The target was an N-acetylmuramoyl-L-alanine amidase, an enzyme that cleaves bacterial cell wall peptidoglycan, and the sequence used may represent a single domain. The site was a patch of strands and loops, against which a helical minibinder of 69 residues was modelled. All structures and binding effects described here were predicted by computation, and none was measured at the bench.

Target sequence: MKVALVIGHTKTKDKGAFSNQLRQTEFDYNLQVAEALKAINPSMFDIYTHEIQDYYQRQKGMAYKLNQKTYDLVIEMHFNSASVTANGTETLYYFNSKKGKEYAEILSKKISEDFGTKLRGVNGAKALVNKNDRGYWFVYLPKAPAVMLEPFFGSNPAEAEKFKDVSKYARSIYNAILKFK

Starting binder: MTYLELLKKLEQMRIDFAFKYKDNPKYQEVLNKLTDAFYERDDVDEETEEERKKLEEKIKELEKIIEKL

The two are predicted to dock like this:
Amino acid sequence: MKVALVIGHTKTKDKGAFSNQLRQTEFDYNLQVAEALKAINPSMFDIYTHEIQDYYQRQKGMAYKLNQKTYDLVIEMHFNSASVTANGTETLYYFNSKKGKEYAEILSKKISEDFGTKLRGVNGAKALVNKNDRGYWFVYLPKAPAVMLEPFFGSNPAEAEKFKDVSKYARSIYNAILKFK
Amino acid sequence: MTYLELLKKLEQMRIDFAFKYKDNPKYQEVLNKLTDAFYERDDVDEETEEERKKLEEKIKELEKIIEKL
């Protein structure tokens, strides 16, 4: 099993949402999680970061890099942000990817079980179907099954507090990956 | 149908539409309608009978639009 971990957003100009509870941006938080995952199994994970600001060019350039290797799964790591009461776990996948759907459901279900979060959508998986959907190009362009992981809402203090333990969250992701067939 | 069953139906309608109608001149327009209807679900705070009925009526509206294509 070989997995690519792509950190959502960019290190400098687009760091994603800021969680007041975590006192971190989306980028900084997810980089720590990815590094914790790689520490669990160094040979299983490669970590990628984005540098390009234009969204389509960002995802096209990333898919080019990812396609130079063979991966069983590509995960772009995010967290949601909306109102302070918005909550739940979801994983987004390309609607025509059977493996993407399967992996999205397993990831969301395991995280929801471990952290006591609500499963969003249908079994925690949300299909990206429309090219205008946020994230469509990421889940579409890579040759490998690609998903976007949205485990909680950083804008929700109670939910974000559950995910402060980076090691626990990394272990939850790792254990979900071990359930893949 | 329960609220969850209706949501599953709407998601499947979006997926089936994308496979079957990709070459239709109204493809993007109708896909946008399906997408908007599905994403309204994410903002529903409570799965009441009123919300279930609204979702059911929206699905019927979308089915009629697709039927005419």

At the start, the binder's first helix placed K8 against target V122, while E11 and R14 hydrogen bonded to the backbone of target A127. R14 also lay against target V129, and binder I15, A18 and F19 gathered around target F95. On the second helix, Q28, L31, N32 and T35 met target N130, and F38, Y39 and D42 met target K126. Each trial applied its swaps to the parent, the best design up to that point.

Trial 1 made the swaps R14->H and Q28->Y, and predicted binding was greatly reduced. R14 had bonded to the backbone of target A127, and Q28 to target N130. The variant could not be placed reliably, so its contacts were unknown. Histidine probably lacked the reach of arginine, though the bulky tyrosine may also have contributed.

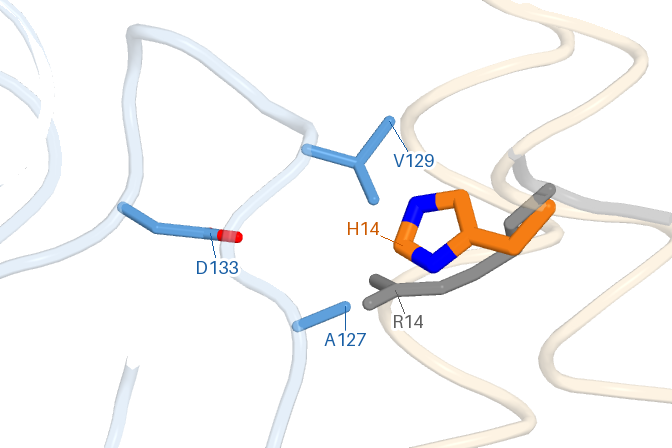
R14->H near target A127, V129 and D133, with the old side chain in gray, the new one in orange and target residues in blue. Here and below, any dashes link polar atoms that lie close in one sampled model; only those that persist from model to model count as bonds in the text.

Trial 2 paired R14->P with L31->V, which the calculation strongly disfavored. No dependable binding mode emerged. Proline cannot donate arginine's hydrogen bond and tends to disrupt a helix, while valine may have been too short to replace L31 against target N130.

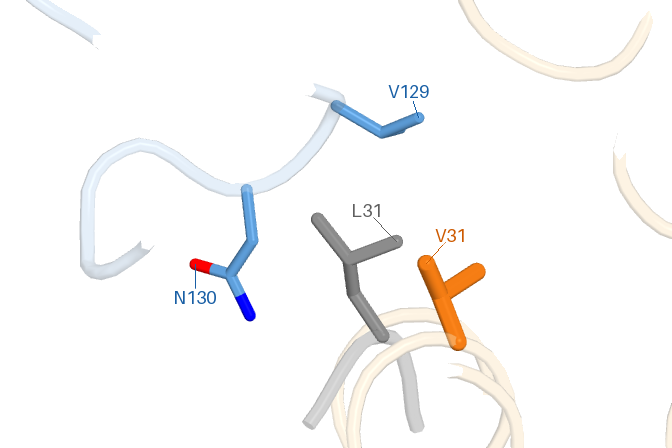
L31->V near target V129 and N130, with the variant overlaid on the parent's pose.

In trial 3, R14->Q and L31->F left the design far less likely to bind, by the model. Its position on the target was again uncertain. Glutamine can donate a hydrogen bond but is shorter than arginine and uncharged, and phenylalanine may have crowded the target loop at N130.

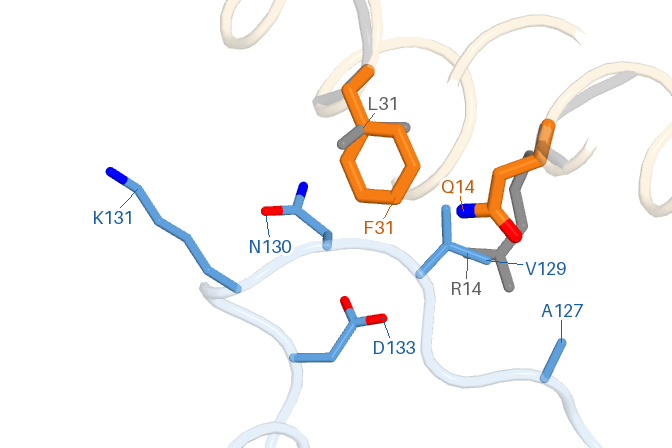
L31->F and R14->Q overlaid on the parent's pose, near target A127, V129, N130 and D133.

Trial 4 combined R14->M with N32->M and was expected to reduce affinity. M14 still rested on target V129 but lost the bond to the A127 backbone, and M32 only grazed target N130, to which N32 had bonded. Binder E11 and Q28 also lost their hydrogen bonds and F38 left target K126, although L7 and D42 gained contacts. A long nonpolar chain seemed to supply only the packing half of arginine's role.

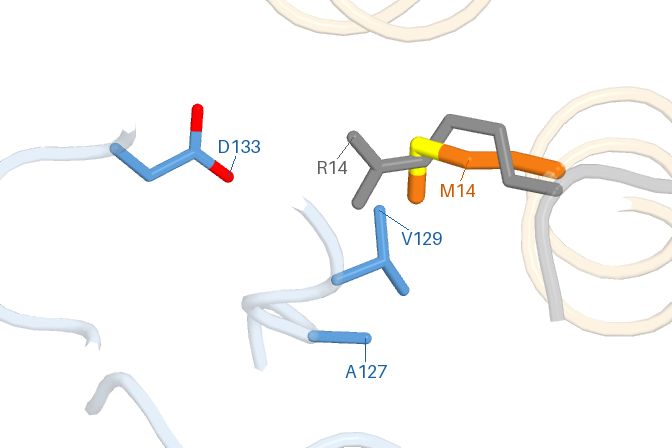
R14->M beside target A127, V129 and D133.

With R14->K and L31->N in trial 5, predicted binding fell sharply. The model gave no trustworthy arrangement of the complex. Lysine kept the positive charge but lacked arginine's flat, branched array of hydrogen bond donors, and asparagine removed nonpolar surface facing target N130. Either swap could have been responsible.

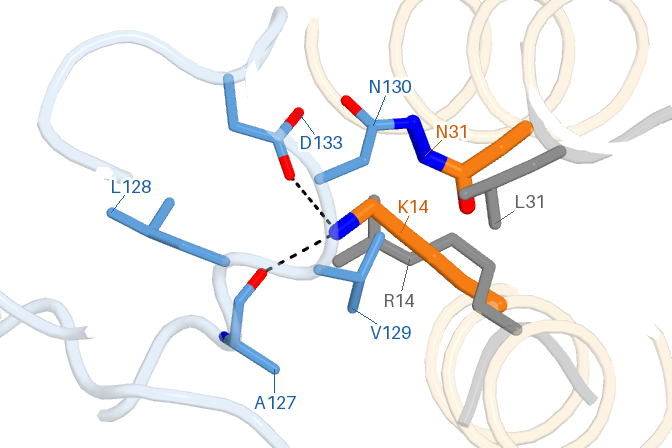
R14->K and L31->N with target A127, L128, V129, N130 and D133.

Trial 6 introduced E11->W and Q28->W, a pair expected to reduce affinity greatly. The old side chains had bonded to the target's A127 backbone and N130, respectively, and no new contacts could be assigned with confidence. The large indole rings probably fitted these polar spots poorly.

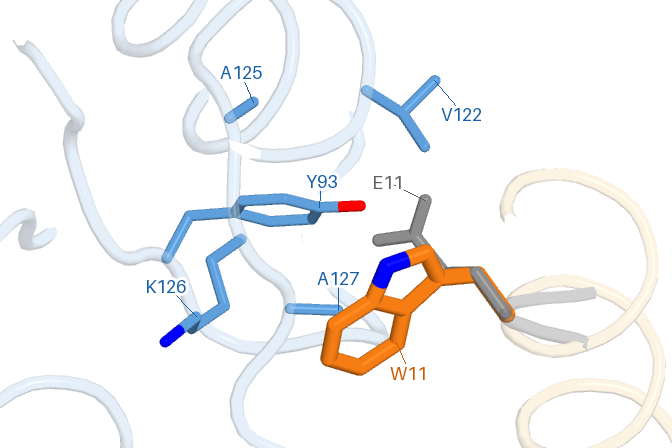
E11->W overlaid on the parent's pose, near target Y93, V122, K126 and A127.

The swaps in trial 7, E11->Y and N32->E, were heavily disfavored by the calculation. The binder had no well-defined placement. Tyrosine may have been unable to reproduce the carboxylate's bond to the target A127 backbone, while E32 introduced a charge where a neutral amide had met target N130. The starting design remained the parent.

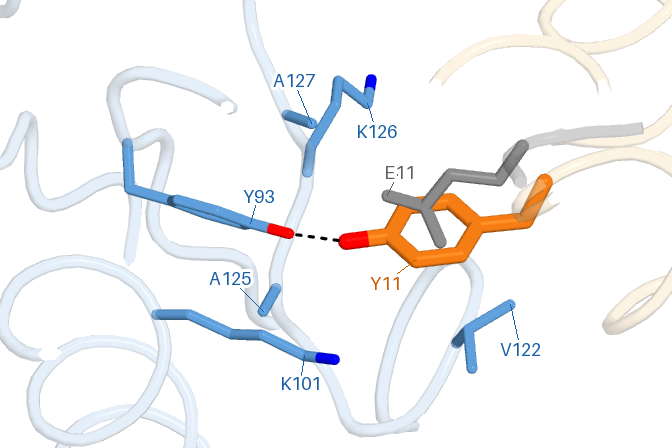
E11->Y among target Y93, K101, V122, K126 and A127.

Trial 8 made the swaps D45->N and E56->L, and predicted binding was improved. Neither old residue had steadily touched the target. N45, in a binder loop, now brushed target K118, while L56 on the third helix still made no steady contact. Elsewhere, binder L7 settled against target V122, and F38 against target G121 and V122. This added packing may explain the gain, but it could not be assigned to either swap. Both were carried forward.

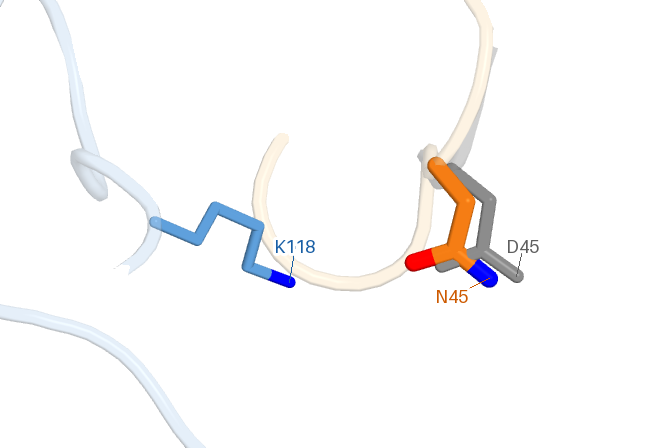
D45->N beside target K118, with the old binder overlaid on the new pose.

In trial 9, K8->E and A18->V made the design more likely to bind, by the model. E8 lay against target V122 as K8 had, and V18 kept alanine's contacts with target F95 and V129. The unchanged partners left the cause open, though valine plausibly filled that nonpolar space more fully. This variant became the parent.

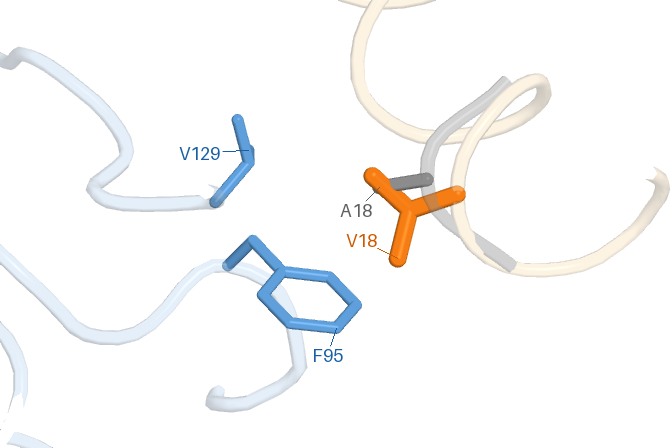
A18->V with target F95 and V129.

Trial 10 paired E11->V with T35->M, and predicted binding dropped steeply. E11 had touched target V122 and bonded to the A127 backbone, whereas T35 by now only skimmed target V129. The variant's pose was unreliable. A valine side chain cannot hydrogen bond, which made position 11 the likelier cause, without ruling out the methionine.

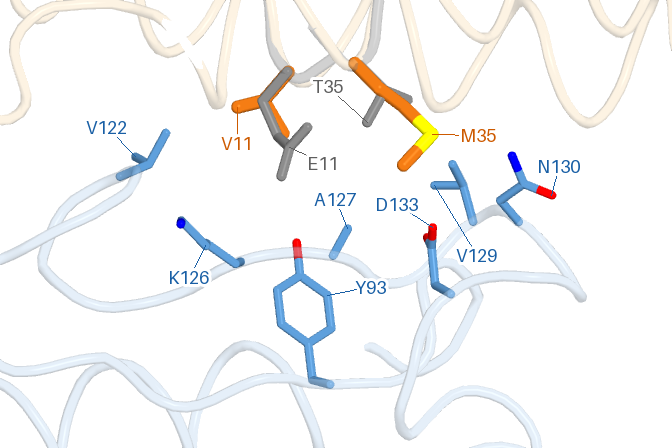
E11->V and T35->M overlaid on the parent's pose, near target V122, A127, V129 and N130.

Trial 11 brought in E11->D and D42->L, which were expected to reduce affinity by a wide margin. D11 stayed against target V122 but lost the A127 backbone bond, presumably because it was one carbon shorter. D42 had formed salt bridges with target R120 and K126 and bonded to the G121 backbone, while L42 merely rested on G121 and K126. New links from binder D43 to target R120 and from Y39 to target D133 did not compensate.

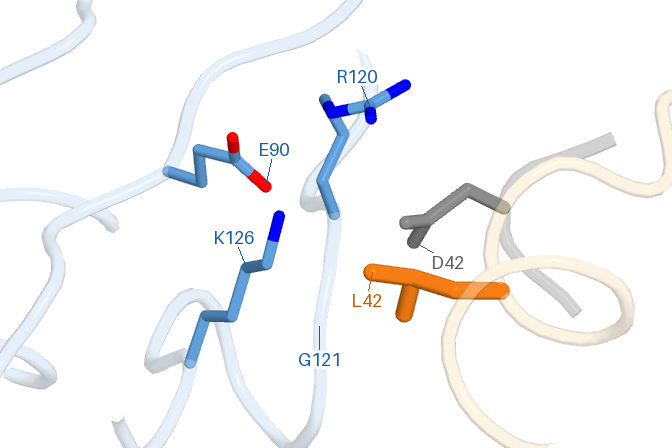
D42->L among target E90, R120, G121 and K126.

After Q28->S and N32->H in trial 12, predicted binding was essentially unchanged. Q28 had hydrogen bonded to target N130 and N32 had lightly touched it, while neither replacement held a steady contact. These polar contacts therefore seemed to contribute little, perhaps because water could satisfy the same groups. The parent was kept.

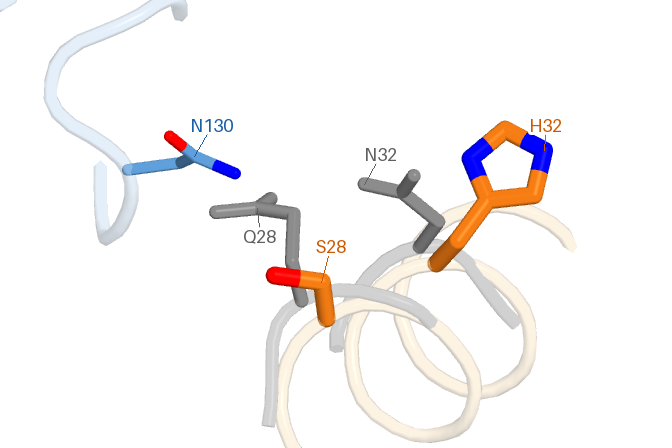
Q28->S and N32->H near target N130.

Trial 13 combined L7->H with F38->D, and the calculation strongly disfavored the result. H7 kept leucine's contact with target V122 and added G121. D38 gave up the ring's packing on those same residues and only grazed target K126, while binder V18 and L31 came away from target V129. Replacing an aromatic surface with a small charged group was the more plausible cause, although it was not tested alone.

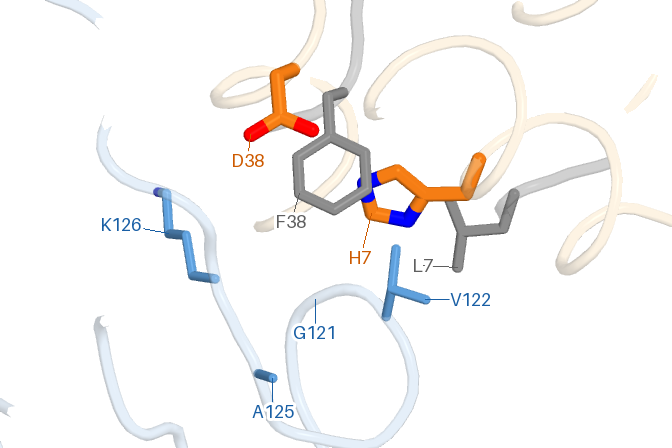
F38->D and L7->H with target G121, V122, A125 and K126.

Trial 14 introduced F19->K and Y27->F, a pair expected to enhance affinity. K19 still lay against target F95, probably through its aliphatic stem, but lost the contact with N96. The faint contact at binder position 27 moved from target V129 to N130, and Q28 gained a hydrogen bond to target N132. These small shifts did not clearly explain the gain. Both swaps entered the parent.

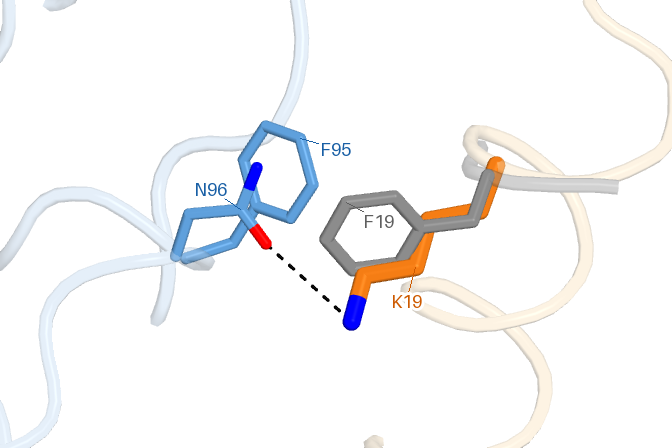
F19->K beside target F95 and N96.

In trial 15, E8->I and Y39->E left the design about as likely to bind, by the model. I8 maintained the contact with target V122, E39 kept only a trace of tyrosine's contact with target K126, and the bond from Q28 to target N132 disappeared. Both positions appeared tolerant, unless opposing effects cancelled. Neither swap was retained.

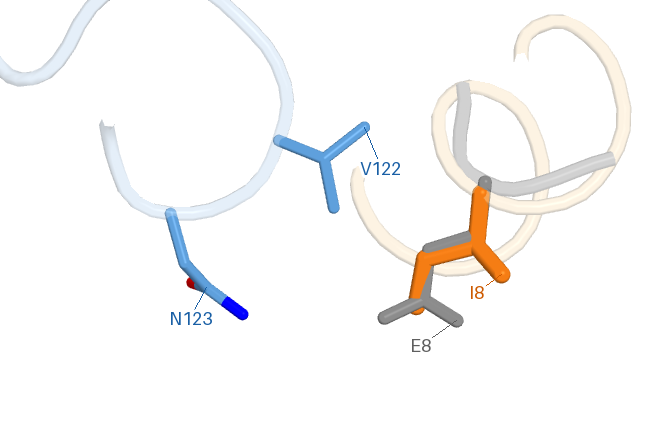
E8->I near target V122 and N123.

Trial 16 paired F38->Q with N45->Y, and predicted binding was much reduced. F38 had covered target G121, V122 and K126, whereas Q38 had no steady partner. Y45 exchanged a hydrogen bond to target K118 for packing on N87. Binder I15 left target A127 and K19 left target F95, and new hydrogen bonds to target N130 and D133 did not make up the loss. As in trial 13, the result suggested that the ring at position 38 mattered.

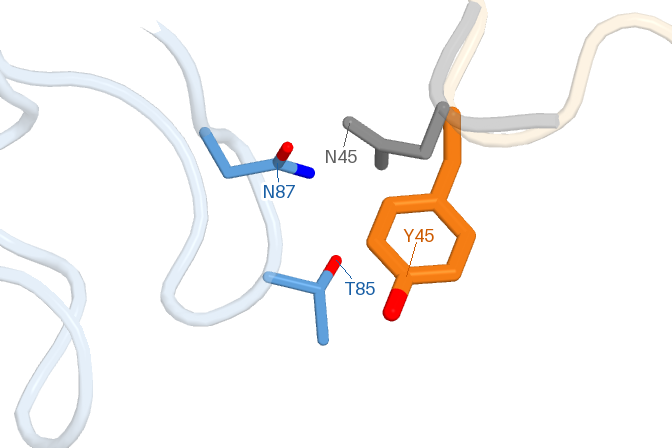
N45->Y near target T85 and N87, with the old binder overlaid on the new pose.

The best design overall came from trial 14 and carried K8->E, A18->V, F19->K, Y27->F, D45->N and E56->L. Its predicted binding was greatly improved over the start, and its interface was modelled with confidence.

Final binder: MTYLELLEKLEQMRIDFVKKYKDNPKFQEVLNKLTDAFYERDDVNEETEEERKKLLEKIKELEKIIEKL

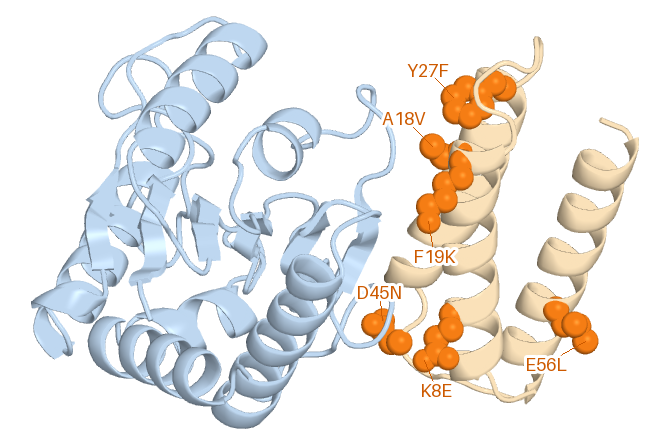
The final complex, with the target in pale blue, the binder in pale orange and side chains that differ from the start as orange spheres.

The predictions favored a binder that held the target's A127 backbone with the long polar side chains of E11 and R14, laid the F38 ring across target G121, V122 and K126, and offered the D42 carboxylate to target R120 and K126. Every trial that altered one of these binder positions was disfavored, although swaps always came in pairs, so the individual roles remained inferences. The favored designs also covered target F95, A127 and V129 with nonpolar side chains at binder positions 15, 18 and 31, and placed a neutral amide at 45 near target K118.

Binder positions 8, 19, 28, 32 and 39 appeared to allow more freedom. The calculations argued against shortening or replacing the side chains at 11 and 14, making 38 polar, or removing the charge at 42, and extra hydrogen bonds to target N130 or D133 were not predicted to repay those losses.